Target, an HPt domain-containing protein from Caulobacteraceae: MGNDPLAPLRARFTQRCVDDVATLRSLLNQDPVVRREPLRMLAHRLSGIAGSFGHTSLSTLAGDIDYDLTQDQLVTDEKLSELVTALELIIREVRGSGPTGS

Starting binder: MIIRILRRLIRVLRRLVRLLRRGEDEEIIRQVYDQARRLMNALRDNGIDIQPPGENYNFERHAKSPPSEEHLEWLEEMANQLERYVREQEQ

All structures and binding outcomes here are computed predictions, and none has been measured.

## Variant 1: Leu75Asn

The starting binder is the first incumbent, the design to beat. Its Leu75, in helix 4, only grazes target Ser52. Is predicted binding better after Leu75Asn, or not?

No, it is worse. Asn75 also grazes Ser52, while binder Ile48 and Tyr85 lose contacts near the target's N-terminus. The local contacts do not explain the drop, though asparagine may support the helix less well.

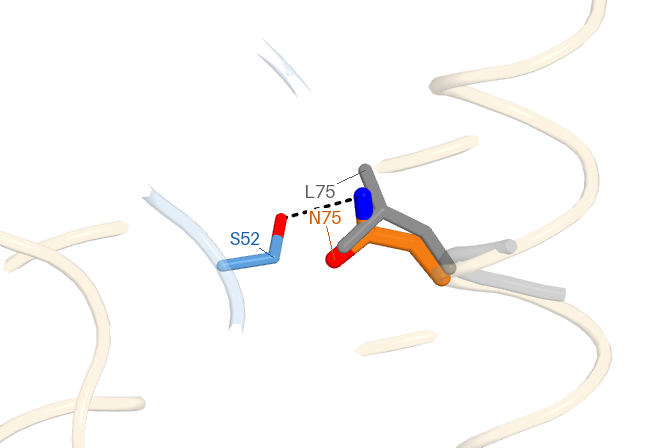
Leu75Asn beside target Ser52, with the old side chain gray, the new one orange and the target blue. Throughout, dashed lines are the polar contacts of just the one model drawn; some don't hold up in repeat predictions, and the text doesn't count them.

## Variant 2: Ser68Thr

Binder Ser68, in the loop before helix 4, rests against target Arg45. How would you characterise the effect of Ser68Thr?

Unfavourable: predicted binding suffers. Thr68 lies against target His44 instead, and binder Tyr85 loses its hydrogen bond to the backbone of target Gly2. The extra methyl group may shift how the loop sits.

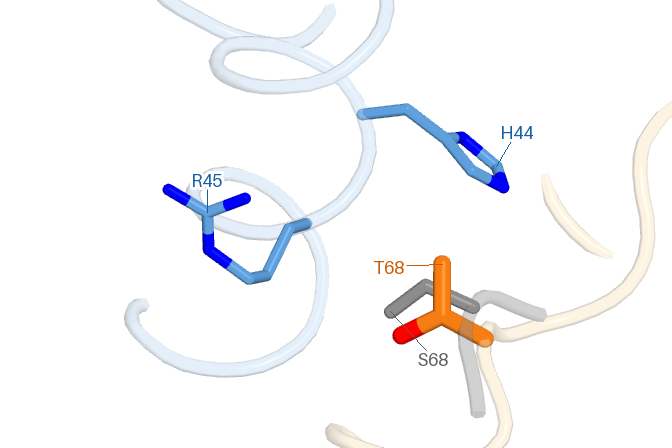
Ser68Thr with target His44 and Arg45.

## Variant 3: His71Asp

Binder His71, in helix 4, fits against target Gly48 and Ile49 and hydrogen-bonds to the target's Gly48 backbone and Ser52. Can you order His71Asp and expect to keep binding?

No, predicted binding drops sharply. Asp71 merely brushes Ile49, and both hydrogen bonds vanish. A short, charged side chain probably cannot cover this uncharged patch and is costly to strip of water.

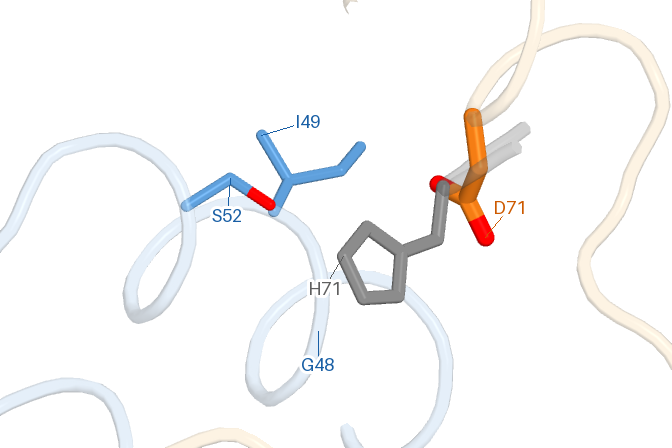
His71Asp with target Gly48, Ile49 and Ser52.

## Variant 4: Glu70Arg

Binder Glu70, in helix 4, forms salt bridges with target Arg16 and Arg45 and lies against target Ile49. Does Glu70Arg improve modelled binding, or not?

No, it makes it far worse. Arg70 still touches Arg45, but the salt bridges are gone and its positive charge sits near Arg16. Repulsion is the likely cause.

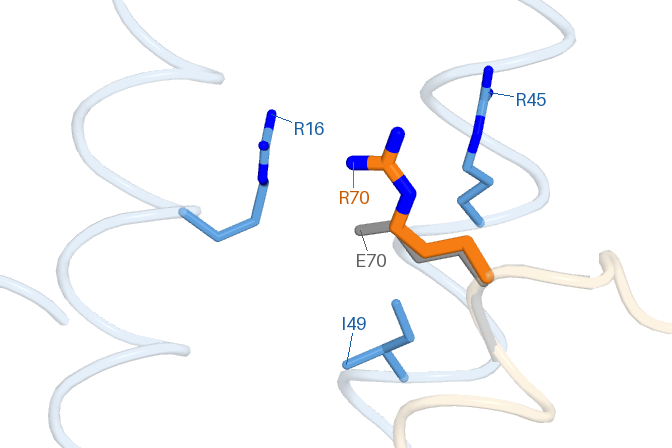
Glu70Arg with target Arg16, Arg45 and Ile49.

## Variant 5: Ala36Val/Ser65Gln

Binder Ala36, in helix 2, has no lasting target contact, and loop residue Ser65 just reaches target His44. What is the effect of Ala36Val/Ser65Gln?

Favourable: predicted binding improves, and this variant becomes the incumbent. Gln65 lies against His44 and hydrogen-bonds to target Arg40, Asp66 and Thr70, while Val36 stays off the interface. Glutamine's longer reach plausibly explains the gain, although neither replacement is tested alone.

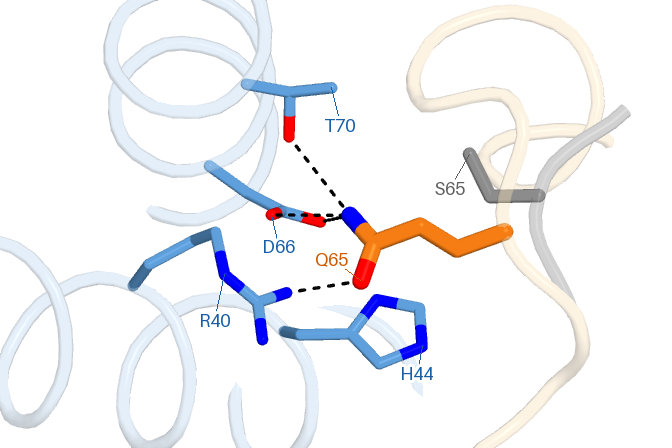
Ser65Gln with target Arg40, His44, Asp66 and Thr70.

## Variant 6: His71Leu

The incumbent's His71 still covers target Gly48 and Ile49, with hydrogen bonds to target Gly48 and Ser52. Can you order His71Leu without a predicted loss of binding?

Yes, binding is expected to hold about steady, though the incumbent stays. Leu71 keeps the packing without the hydrogen bonds. Set beside the aspartate result, this suggests that covering the patch with an uncharged group matters more than bonding to it.

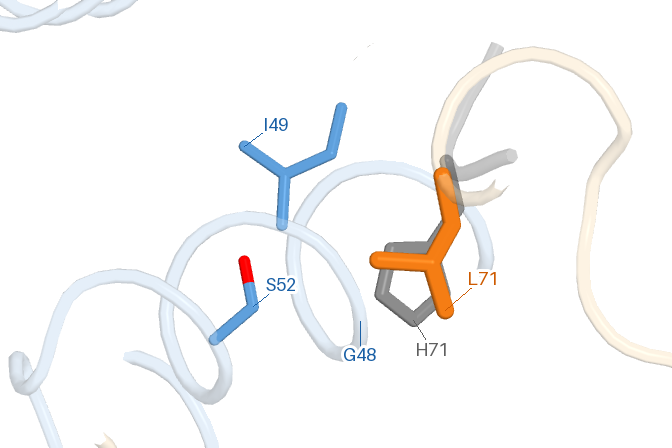
His71Leu with target Gly48, Ile49 and Ser52.

## Variant 7: Pro52Arg/Pro66Ala

In the binder's loops, Pro52 skims target Gly54, and the Pro66 backbone hydrogen-bonds to target His44. Is computed binding better after Pro52Arg/Pro66Ala, or not?

No, it is much worse. Yet Ala66 keeps the backbone bond, and Arg52 gains a hydrogen bond to target His55 and a salt bridge with target Glu93. Binder Asp49, however, loses packing against target Asn3 and Asp4. Removing two prolines may loosen the loops, but the blame cannot be assigned to either replacement.

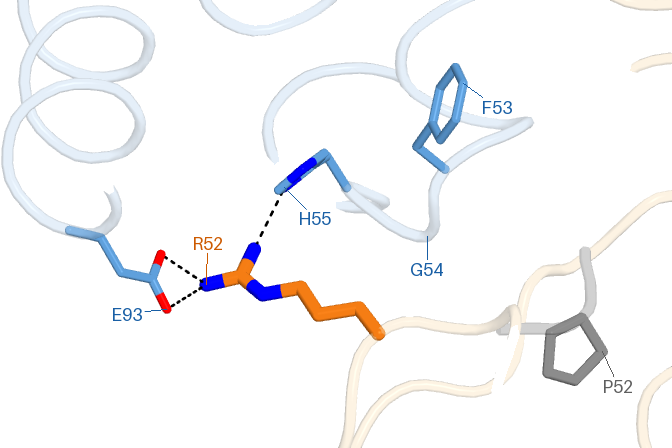
Pro52Arg with target Phe53, Gly54, His55 and Glu93, the old binder overlaid on the new pose.

## Variant 8: Pro53Met/Gly54Ser

Binder loop residue Pro53 lightly touches target Gly51 and Ser52, and its neighbour Gly54 grazes target Gly51 and Thr56. How does Pro53Met/Gly54Ser affect the design?

Favourably: modelled binding improves, and both replacements join the incumbent. Met53 settles against target Ser52. Ser54 makes a backbone-to-backbone hydrogen bond with Gly51 and another bond to Thr56, and binder Arg61 gains one to the backbone of target Gly63. The pair seems to seat the loop more closely, though their separate shares are unknown.

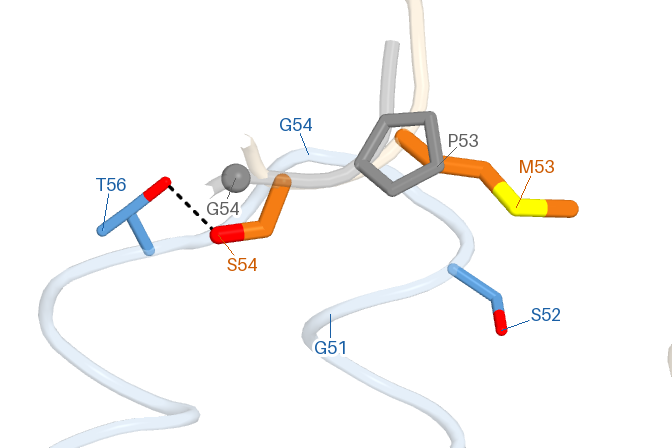
Pro53Met/Gly54Ser with target Gly51, Ser52, Gly54 and Thr56.

## Variant 9: Glu70Met

Binder Glu70 still pairs with target Arg16 and Arg45 and touches target Ile49. Can you choose Glu70Met without giving up predicted binding?

Yes, it should stay roughly level, and the incumbent keeps Glu70. Met70 lies against all three residues without salt bridges. Nonpolar packing apparently compensates, which suggests that arginine's problem here is its positive charge more than the missing bridges.

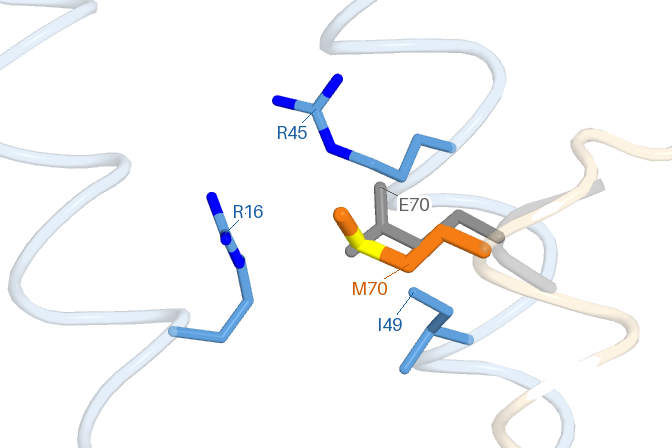
Glu70Met with target Arg16, Arg45 and Ile49.

## Variant 10: Trp74Val

Binder Trp74, in helix 4, spreads across target Leu9, Arg12, Phe13, Ile49 and Phe53. Is predicted binding better after Trp74Val, or not?

Better, yes, and Val74 enters the incumbent. It touches only target Ile49 and Phe53, so the contacts alone do not explain the gain. Perhaps the bulky indole crowds this hydrophobic surface, and a smaller group lets the helix settle.

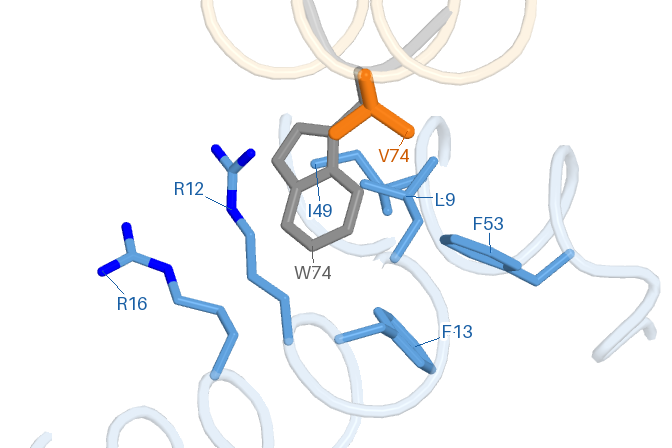
Trp74Val with target Leu9, Arg12, Phe13, Arg16, Ile49 and Phe53.

## Variant 11: His62Arg/Leu82Met

In the incumbent, His62 of helix 3 only brushes target His44, while Leu82 of helix 4 rests on target Pro5 and Leu6. How would you describe the effect of His62Arg/Leu82Met?

Neutral: computed binding is essentially unaltered, and neither replacement is kept. Arg62 reaches target Tyr67, but Met82 retains only Pro5, and binder Arg61 loses its bond to target Gly63. The gain and losses may cancel.

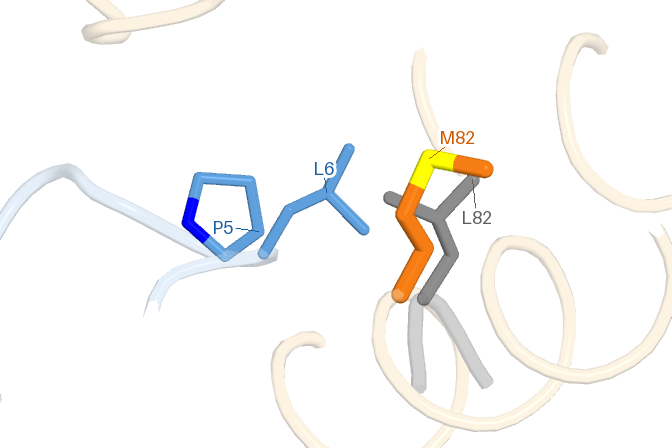
Leu82Met with target Pro5 and Leu6.

## Variant 12: Gln65Phe/Glu77Pro

Binder Gln65 now hydrogen-bonds to target Arg40 and Asp66 and leans on target His44. Binder Glu77, in helix 4, touches target Leu9. Can you order Gln65Phe/Glu77Pro and expect binding to hold?

No, predicted binding falls steeply. The complex cannot be modelled reliably, so the new contacts are unknown. Proline probably disrupts the helix, and phenylalanine cannot make glutamine's side-chain hydrogen bonds. Either or both could be responsible.

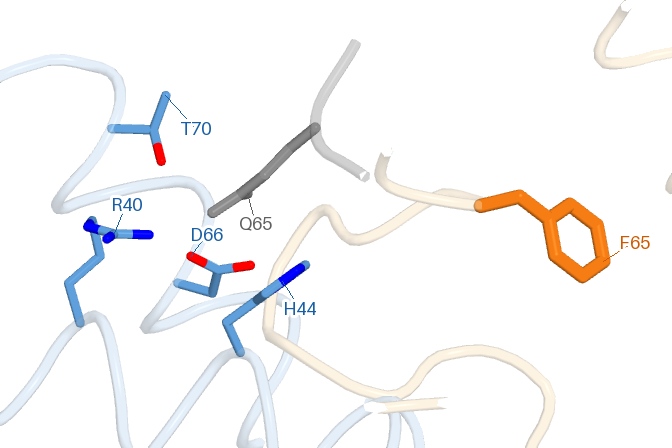
Gln65Phe with target Arg40, His44, Asp66 and Thr70, the variant overlaid on the incumbent's pose.

## Variant 13: Asp49Gly

Binder loop residue Asp49 makes a backbone-to-backbone hydrogen bond with target Asn3 and sits against the similarly charged target Asp4. Does Asp49Gly improve predicted binding, or not?

No, it is about unchanged, and the incumbent stands. Gly49 removes the like-charge pairing and bonds to the backbones of target Gly2 and Asn3. However, binder Gly47, Gln51 and Gln81 lose contacts, possibly offsetting that relief.

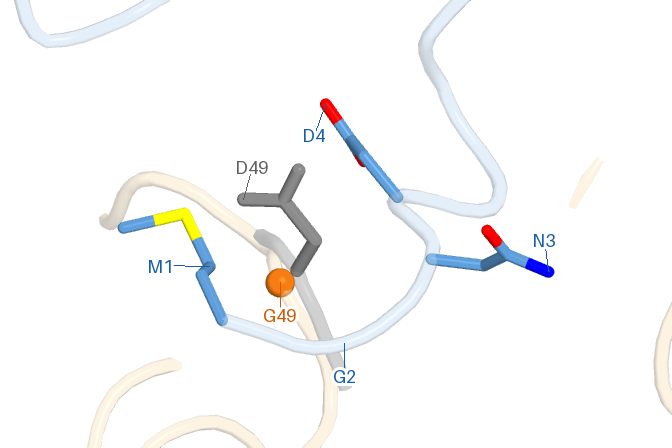
Asp49Gly with target Met1, Gly2, Asn3 and Asp4.

## Variant 14: Lys64Ile

Binder Lys64, in helix 3, has no consistent contact with the target. What effect does Lys64Ile have?

A neutral one: modelled binding hardly moves, and Lys64 stays. Ile64 grazes target Thr70, and binder Gln65 regains its hydrogen bond to that residue. These additions appear to count for little.

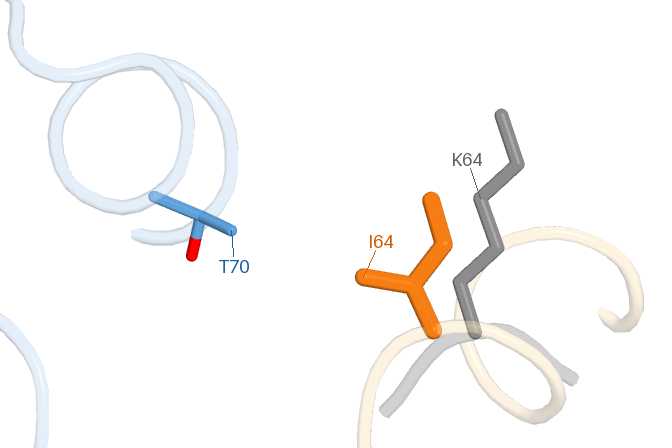
Lys64Ile with target Thr70.

## Variant 15: Asp49Gly/Lys64Ile

The incumbent still has Asp49 against target Asn3 and Asp4, and Lys64 off the interface. Can you order Asp49Gly/Lys64Ile without sacrificing predicted binding?

Yes, it should remain much the same, but the pair is not adopted. Gly49 keeps the backbone bond to Asn3, and Ile64 makes no lasting contact. Binder Gln65 again bonds to target Thr70, while binder Gly47 and Gln81 lose contacts. Two individually neutral replacements show no added benefit together.

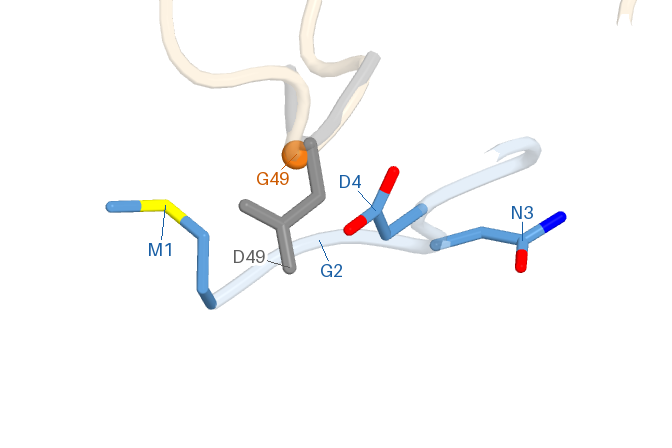
Asp49Gly in the paired variant, with target Met1, Gly2, Asn3 and Asp4.

## Variant 16: Ile10Val

Binder Ile10, in helix 1, lies away from the target. Is computed binding better after Ile10Val, or not?

No, it is about the same, and Ile10 is retained. Val10 is also out of contact, and trimming one carbon there probably disturbs little.

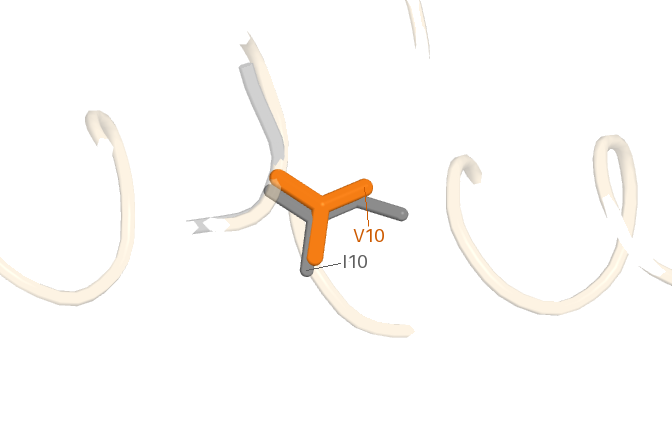
Ile10Val, with no target residue near enough to draw.

## Variant 17: Met53Glu/Met78Ala

Binder Met53 rests on target Ser52 from its loop, while Met78 in helix 4 nestles among target Leu6, Leu9, Ser52 and Phe53. How would you characterise the effect of Met53Glu/Met78Ala?

Strongly unfavourable: predicted binding suffers badly, and both methionines stay. Glu53 only skims target Gly51 and Ser52, and Ala78 retains just Leu6. Binder Ile50 also shifts from target Leu6 to Pro5. Lost hydrophobic packing and an unpartnered charge are plausible causes that this variant cannot separate.

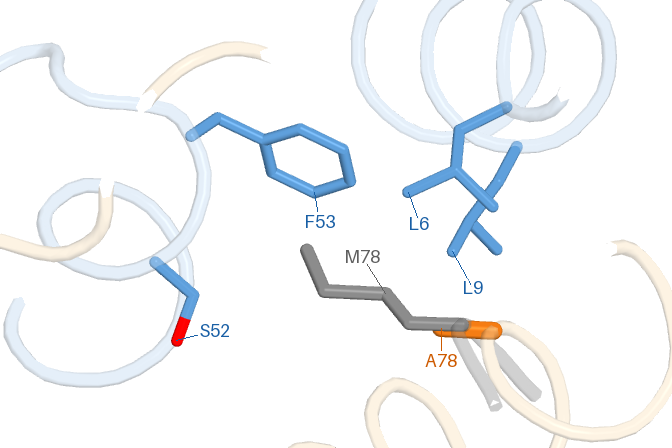
Met78Ala with target Leu6, Leu9, Ser52 and Phe53.

## What this target wants

The best design is variant 10, carrying Ala36Val/Pro53Met/Gly54Ser/Ser65Gln/Trp74Val. It is predicted to bind far better than the start, and its interface is modelled with confidence.

Final binder: MIIRILRRLIRVLRRLVRLLRRGEDEEIIRQVYDQVRRLMNALRDNGIDIQPMSENYNFERHAKQPPSEEHLEVLEEMANQLERYVREQEQ

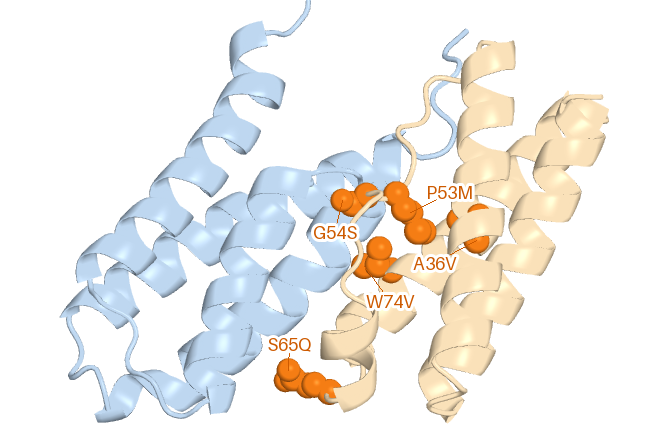
The final complex, with the target pale blue, the binder pale orange and side chains that differ from the start as orange spheres.

The predictions favour a largely nonpolar face on binder helix 4, where Val74, Met78 and Leu82 together cover target Pro5, Leu6, Leu9, Ile49 and Phe53. Position 74 does better with compact valine than with tryptophan. Position 71 suits histidine or leucine, either of which covers target Gly48 and Ile49. Position 70 accepts glutamate or methionine beside target Arg16 and Arg45.

In the binder's loops, the predictions favour a long polar glutamine at 65, reaching target Arg40 and Asp66, and Met53 with a small polar Ser54 against target Gly51, Ser52 and Thr56. All three arrive in paired replacements, so their individual worth is inferred. Binder Arg61 supplies a salt bridge to target Asp64, though no variant tests it. Binder positions 10, 49 and 64 tolerate the replacements tried.

The predictions argue against a positive charge at binder position 70, aspartate at 71, threonine at 68 and asparagine at 75. Paired variants also warn against replacing both Pro52 and Pro66, combining Phe65 with a proline in helix 4, and giving up both Met53 and Met78.